# Antibody Fv mutants against the carrier domain of linear gramicidin synthase subunit A

Target, the carrier domain from Brevibacillus parabrevis: APTDELEQQLAQVWSHVLGIPQMGIDDHFLERGGDSIKVMQLIHQLKNIGLSLRYDQLFTHPTIRQLKRLLTEQK

Starting Fv, numbered sequentially along each chain: VH: QVQLVQSGAEVKKPGASVKVSCKASGYNINQGSIHWVRQAPGQGLEWMGWILPGLGFTNYAQKVQGRVTMTADTSTSTAYMDLRSLRSDDTAVYYCARSTIRRGMDVWGQGTTVTVSS VL: DIVMTQTPLSLSVTPGQPASISCKSSQSVVDYNGDNLLYWYLQKPGQPPQLLIYEASNRASGVPDRFSGSGSGTDFTLKISRVEAEDVGIYYCMQRRKLPATFGQGTKVEIK

Co-folded model of the target and the binder:
Amino acid sequence: APTDELEQQLAQVWSHVLGIPQMGIDDHFLERGGDSIKVMQLIHQLKNIGLSLRYDQLFTHPTIRQLKRLLTEQK
Amino acid sequence: QVQLVQSGAEVKKPGASVKVSCKASGYNINQGSIHWVRQAPGQGLEWMGWILPGLGFTNYAQKVQGRVTMTADTSTSTAYMDLRSLRSDDTAVYYCARSTIRRGMDVWGQGTTVTVSS
Amino acid sequence: DIVMTQTPLSLSVTPGQPASISCKSSQSVVDYNGDNLLYWYLQKPGQPPQLLIYEASNRASGVPDRFSGSGSGTDFTLKISRVEAEDVGIYYCMQRRKLPATFGQGTKVEIK
């Protein structure tokens, strides 16, 4: 489950984009109803909170755990 | 240089509300979250919650859940913390702080003293 | 909530001598990436807290190298190799591994 600030922020954005009540840290974005349009929506929403990601990075990091690792390493 | 400047001191009676502002400069307020932390006289630091200004998402500490609203106006680079139904034990200095992925709360406002007394 | 316990609560130091502050958490503050989400702050008299150390051992920008942090998991230490007059204030550890973020009680450092 999301427990720290970044994990909870990512979970809130993903739940908002997917229209679901919760997102677990190891849930796969595409398996929870994501598609290419929703990936673009996710990228847009993340940019509004200062997190810039490429389209391909979301497909290679489709869980909150993986995305947090990517974002942490870039910083 | 990154700076957070807060509104001035407030004196309130029990049951009233207070709204503290926190103006960011030197960075885009959408770049990270704004946290609110308070410090009662002679006491330590107590986390109250955070807001993501770009999306308006919030997370509040359980102790103040239901009495606090955190907002932001990105066009003026200002975050706000509204605390309602004030009690004497809400007397404290209220700080806003910017939080980033690696450094956490790295830049703090100067603090706003809120005194609640009858 | 993760309880953060600092020792000692007060420390009186001769200028130029070392100081050491312990911070223990009630639960591990290590995240899924192996990072210790543990932070040290100094609050000088009349000022807001300022960040000294992030992620247990990294000095924040502008912080002198006489400050160092160490430890992992639940046991952390802040060391000042030679205390100076400007180091007077209250030192707090903080964790953000699990919300709510929580702080230690503070350690007051003063010059004798």

All structures and outcomes here are computed predictions, and none has been checked by experiment.

1. For the heavy-chain Ile34→Leu / light-chain Ala101→Ile mutant, predicted affinity stays about level with the starting Fv, which remains the parent. Neither original residue has a steady target contact. The larger light-chain Ile101 just reaches target Glu5, while that glutamate loses its hydrogen bond with heavy-chain Ser99 and its packing against heavy-chain His35 and Trp50.

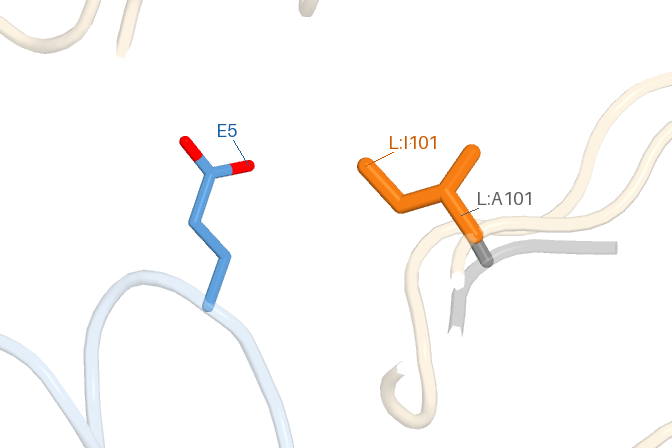
Light-chain Ala101→Ile beside target Glu5, with the old side chain gray, the new one orange and the target blue. Dashes in these pictures mark polar contacts in a single prediction; some don't hold up in repeat predictions, and the text doesn't count them.

2. In this model, heavy-chain Trp50→Tyr / Thr58→Ser appears to leave binding no better or worse, and the parent is kept. Both sites lie in CDR-H2. Tyrosine rests against target Glu5 and Gln9 as tryptophan does, suggesting that a smaller aromatic ring suffices. Serine, like threonine, only grazes target Gln12.

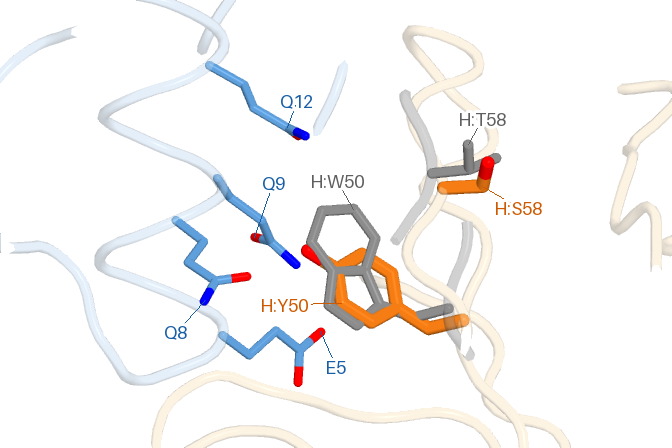
Heavy-chain Trp50→Tyr / Thr58→Ser with target Glu5, Gln8, Gln9 and Gln12.

3. Modelled with the target, the heavy-chain Gln31→Lys / heavy-chain Thr100→Ser / light-chain Lys98→Asn mutant seems a slightly weaker binder and is dropped. In CDR-H1, Lys31 settles against target Gly50, which glutamine only brushes. The other two sites stay peripheral. Heavy-chain Ile101 loses its hydrophobic contact with target Leu6, possibly explaining the small cost.

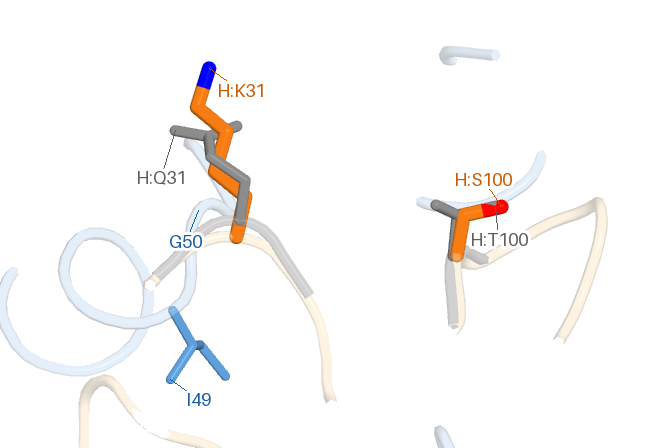
Heavy-chain Gln31→Lys / Thr100→Ser with target Ile49 and Gly50.

4. With heavy-chain Gln31→Lys / light-chain Tyr32→Thr, the parent is predicted to be slightly outperformed, and this mutant replaces it. Lys31 again meets target Gly50. In CDR-L1, tyrosine lies across target Glu7, Ile25 and Arg65, whereas threonine keeps Arg65 and hydrogen-bonds to Lys68. Neighbouring light-chain Asn33 gains a bond to target Thr72. These polar contacts may repay the lost ring, though neither mutation is tested alone.

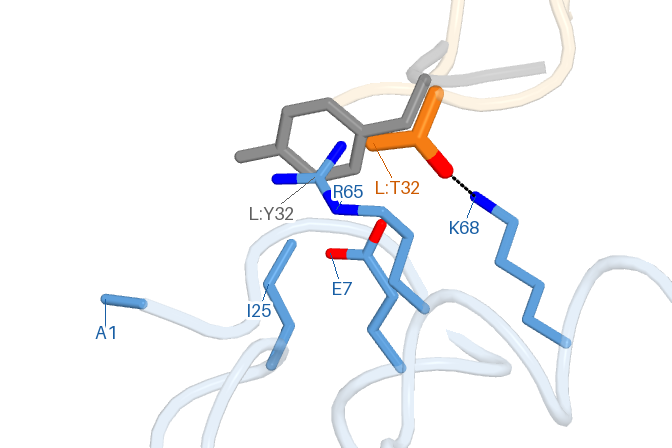
Light-chain Tyr32→Thr with target Glu7, Ile25, Arg65 and Lys68.

5. For heavy-chain Ile29→Phe / heavy-chain Arg103→Glu / light-chain Lys98→Asn, computed affinity holds roughly steady, so the parent stays. Position 29 remains off the target, and position 98 still skims target Thr3. Glu103 in CDR-H3 approaches target Lys75 without forming a salt bridge, while heavy-chain Ile101 and Arg102 let go of that lysine.

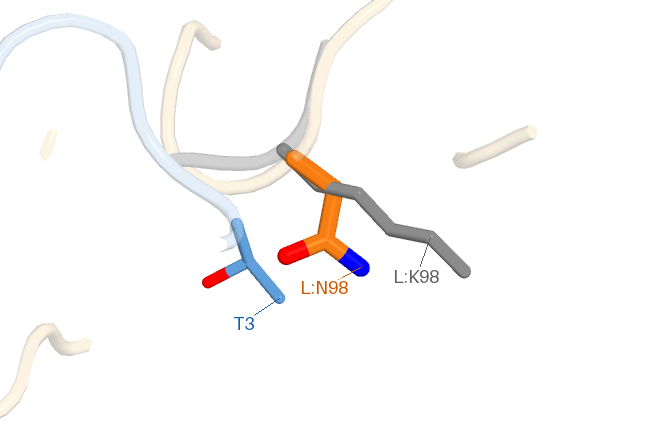
Light-chain Lys98→Asn beside target Thr3.

6. In the model, light-chain Leu37→Arg / Leu99→Tyr leaves the Fv far worse at binding, and both are discarded. Leu37 lies against target Asp4, but arginine finds no steady partner despite its complementary charge. In CDR-L3, Tyr99 trades leucine's contact with target Gln8 for packing against Asp4 and Glu5 and a hydrogen bond to Glu5. Either bulky replacement could be responsible.

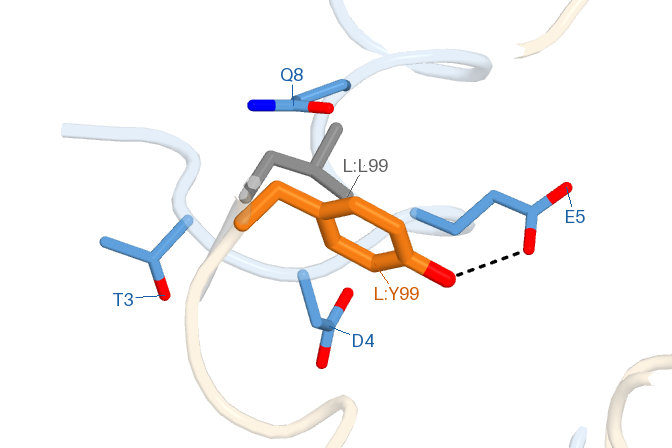
Light-chain Leu99→Tyr with target Thr3, Asp4, Glu5 and Gln8.

7. The heavy-chain Thr58→Tyr / light-chain Lys98→Gln / light-chain Leu99→Gln mutant is modelled as a far stronger binder and becomes the parent. Gln99 keeps the backbone bond to target Thr3 and hydrogen-bonds to target Gln8, where leucine only packs. An amide plausibly suits this polar stretch of helix. Tyr58 gains a bond to target Gln12 through its backbone, and position 98 stays marginal. The contributions cannot be separated here.

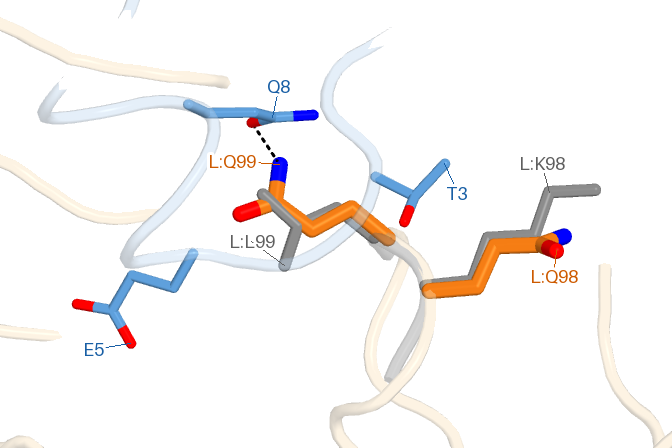
Light-chain Leu99→Gln / Lys98→Gln with target Thr3, Glu5 and Gln8.

8. If heavy-chain Lys31→Arg / light-chain Thr32→Tyr is made, the parent is expected to remain the better binder. Arg31 leans on target Gly50. The restored tyrosine regains target Glu7 and Ile25 but gives up the hydrogen bond to Lys68, and light-chain Asn33 loses its bond to target Thr72. This fits a preference for threonine, as mutant 4 suggests.

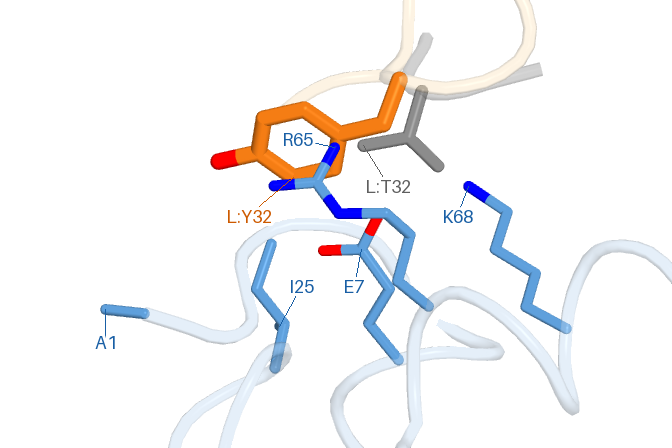
Light-chain Thr32→Tyr with target Glu7, Ile25, Arg65 and Lys68.

9. For heavy-chain Tyr58→Thr / light-chain Gln99→Leu, predicted affinity falls steeply, and the parent stands. The reversions remove the hydrogen bonds to target Gln12 and Gln8, respectively. Light-chain Gln98 is still present, so it seems unable to deliver the gain of mutant 7 by itself.

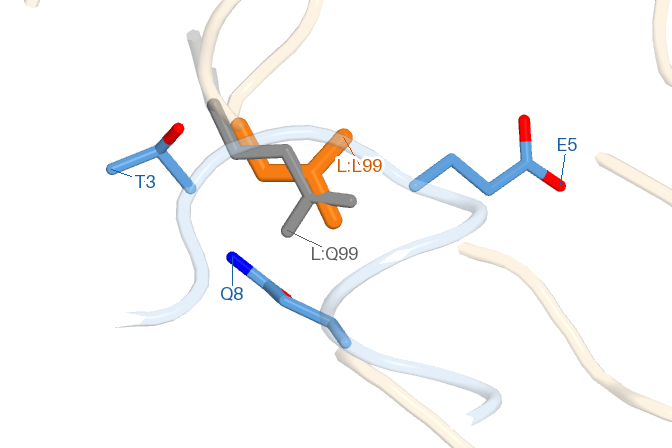
Light-chain Gln99→Leu with target Thr3, Glu5 and Gln8.

10. Heavy-chain Gly54→Asn / light-chain Gln99→His appears to weaken modelled binding and is not kept. In CDR-H2, Asn54 hydrogen-bonds to target Asn48, which glycine hardly reaches. His99 still bonds to target Gln8 and adds packing against Asp4 and Glu5. However, its backbone no longer pairs with that of target Thr3, and heavy-chain Leu55 leaves target Gln45. These losses may outweigh the additions.

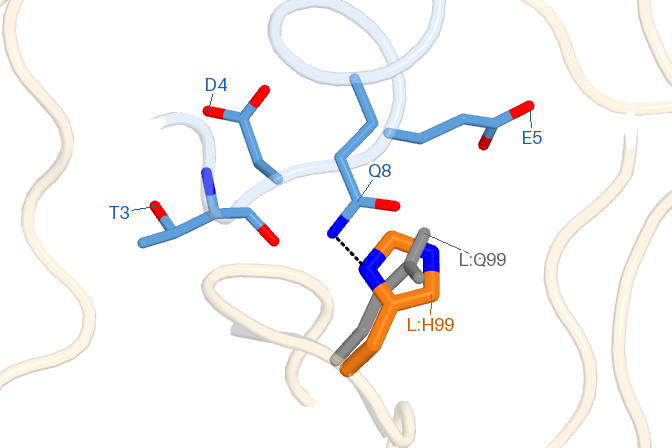
Light-chain Gln99→His with target Thr3, Asp4, Glu5 and Gln8.

11. Modelled in complex, the heavy-chain Ile34→Leu / light-chain Gln98→His mutant seems a weaker binder and is set aside. Position 34 still lacks a steady contact, and position 98 only brushes target Thr3. The cost may be indirect: target Glu5 loses its bond with heavy-chain Ser99 and its packing against heavy-chain His35. Yet mutant 1 tolerates those same losses, so the contacts leave this unexplained.

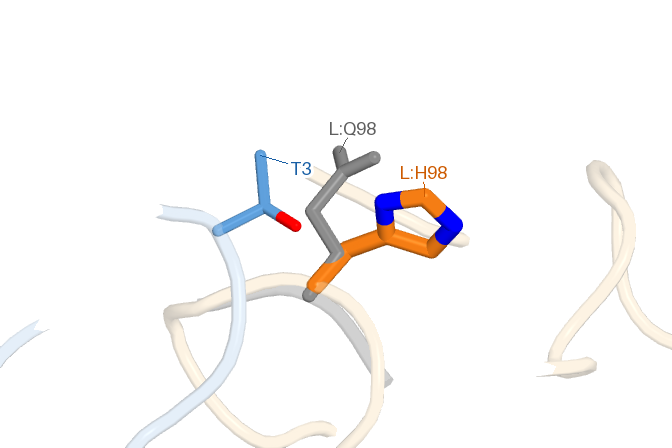
Light-chain Gln98→His beside target Thr3.

12. Against heavy-chain His35→Arg / heavy-chain Leu52→Asp / light-chain Asp31→Glu, the parent is predicted to be by far the better binder and is retained. The mutant cannot be placed reliably, so its contacts are unknown. In the parent, His35 hydrogen-bonds to target Glu5, Leu52 rests on target Gln9 and Ile49, and Asp31 forms a salt bridge with target Lys68. Crowding Glu5 or putting a charge against hydrophobic Ile49 could each be disruptive.

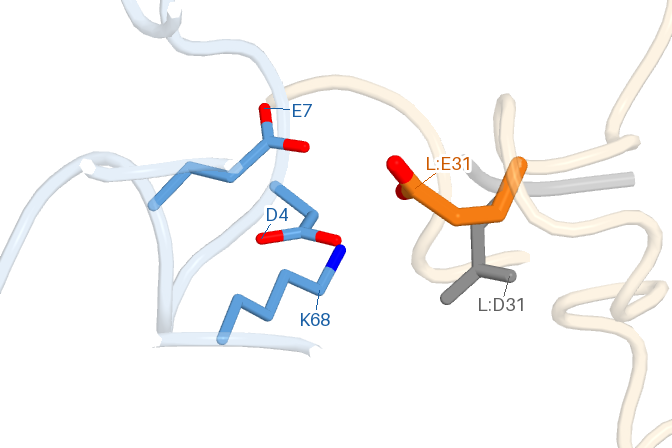
Light-chain Asp31→Glu with target Asp4, Glu7 and Lys68.

13. For heavy-chain Gly54→Gln / Tyr58→Asn, computed affinity falls, leaving the parent in place. Asn58 preserves the backbone bond to target Gln12. Gln54 adds packing against target Asn48, but heavy-chain Leu55 loses target Gln45, as in mutant 10. Glycine may permit a loop shape that larger residues disturb, although neither mutant isolates this.

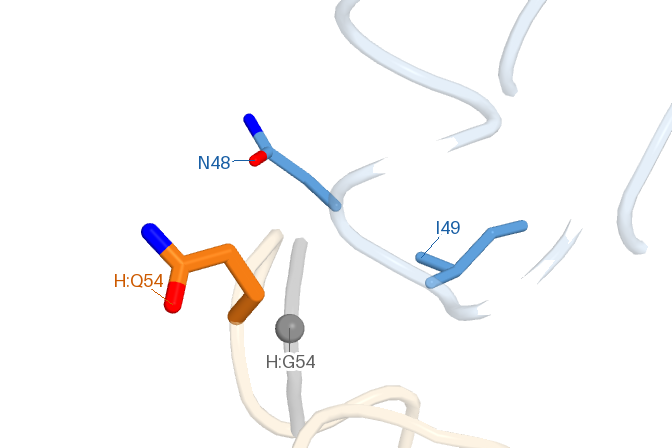
Heavy-chain Gly54→Gln with target Asn48 and Ile49.

14. In this model, light-chain Asp35→Val / Arg97→His makes the Fv much worse at binding, and neither is adopted. Valine loses aspartate's faint contact with target Thr72, while His97 holds target Thr3 and Asp4 only through its backbone. Hydrogen bonds from light-chain Thr32 to target Lys68 and from heavy-chain Asn59 to target Gln8 also disappear, suggesting a wider disturbance.

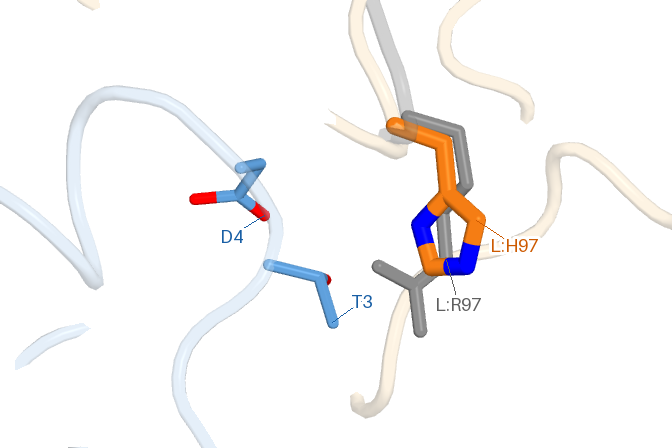
Light-chain Arg97→His with target Thr3 and Asp4.

15. The heavy-chain Asn59→Gln / light-chain Leu37→Asn mutant is, as modelled, a far weaker binder and is dropped. Glutamine loses asparagine's hydrogen bond to target Gln8, perhaps because the extra methylene misplaces the amide. Position 37 has only slight contact with target Asp4 either way. Light-chain Thr32 again loses its bond to target Lys68.

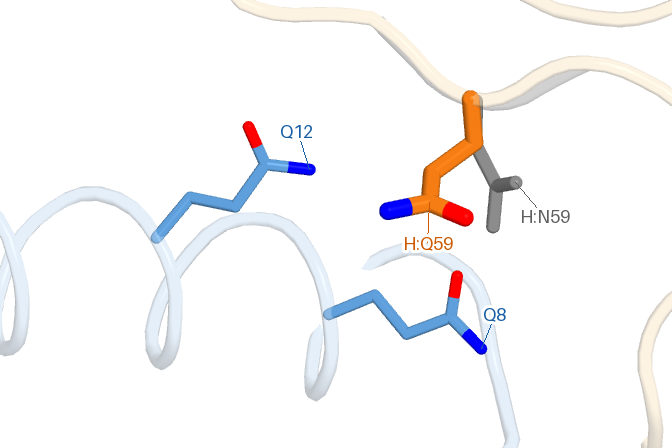
Heavy-chain Asn59→Gln with target Gln8 and Gln12.

16. With heavy-chain Tyr58→Thr / light-chain Gln99→Met, the parent is expected to be narrowly outperformed, and both mutations are carried forward. Methionine gives up the hydrogen bond to target Gln8 but lies along Asp4, Glu5 and Gln8, keeping the backbone bond to Thr3. Thr58 retains the backbone bond to target Gln12, so that bond needs no tyrosine. Mutant 9 differs only in having leucine at light-chain 99, which isolates a large predicted advantage for methionine, probably from its longer, flexible chain.

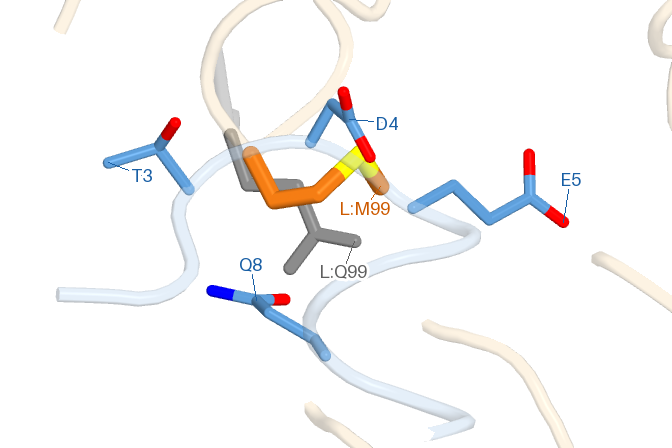
Light-chain Gln99→Met with target Thr3, Asp4, Glu5 and Gln8.

17. For heavy-chain Met105→Leu / light-chain Ala101→Ile, predicted affinity declines, and the parent is kept. These CDR-H3 and CDR-L3 sites have no steady target contact before or after, so the contacts offer no explanation. Altered packing within the Fv is one possibility.

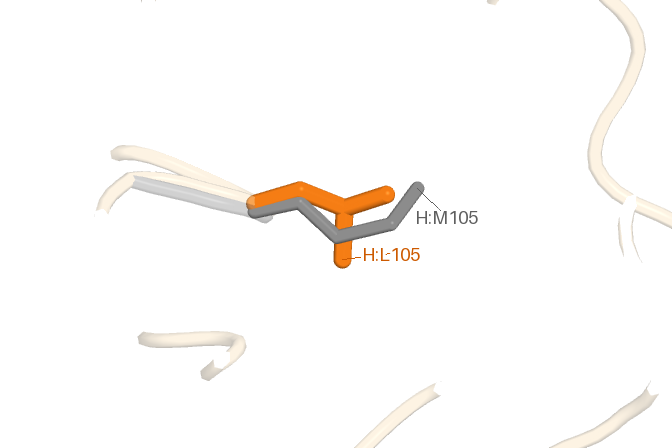
Heavy-chain Met105→Leu, with no target residue near enough to draw.

Mutant 16 is the best design overall and is predicted to bind far better than the starting Fv. It carries heavy-chain Gln31→Lys and light-chain Tyr32→Thr / Lys98→Gln / Leu99→Met.

Final sequence: VH: QVQLVQSGAEVKKPGASVKVSCKASGYNINKGSIHWVRQAPGQGLEWMGWILPGLGFTNYAQKVQGRVTMTADTSTSTAYMDLRSLRSDDTAVYYCARSTIRRGMDVWGQGTTVTVSS VL: DIVMTQTPLSLSVTPGQPASISCKSSQSVVDTNGDNLLYWYLQKPGQPPQLLIYEASNRASGVPDRFSGSGSGTDFTLKISRVEAEDVGIYYCMQRRQMPATFGQGTKVEIK

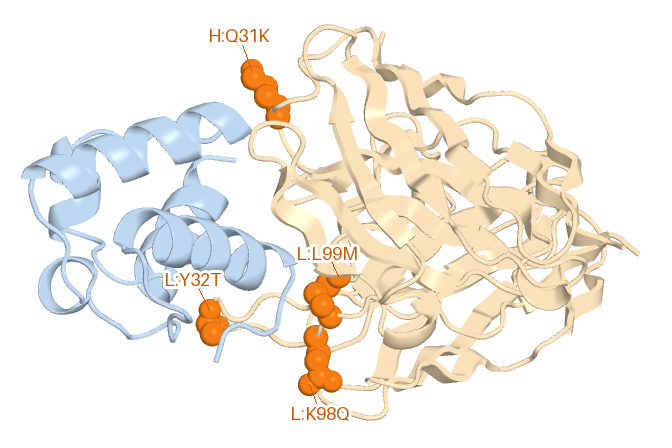
The final complex, with the target pale blue, the Fv pale orange and side chains that differ from the start as orange spheres.

The predictions favor a polar pocket around target Glu5, with hydrogen bonds from heavy-chain Ser33, His35 and Ser99 and a salt bridge from light-chain Arg96. Beside it, they favor aromatic and aliphatic CDR-H2 residues: tryptophan or tyrosine at heavy-chain 50 on target Gln9, heavy-chain Leu52 and Leu55 around target Ile49, and heavy-chain Phe57 across target Gln12, Val13 and His16. Target Arg65, Lys68, Arg69 and Thr72 are met by small polar light-chain Asp31, Thr32 and Asn33, together with heavy-chain Ile101 and Arg102.

The clearest preference is at light-chain 99, for an unbranched methionine or glutamine that reaches target Gln8 while its backbone pairs with target Thr3. Designs with leucine or a ring there fare worse. The predictions also discourage enlarging heavy-chain Gly54 or Asn59, placing charges at heavy-chain 35 or 52, and replacing light-chain Asp35, Leu37 or Arg97, though each of these cautions rests on combined mutations.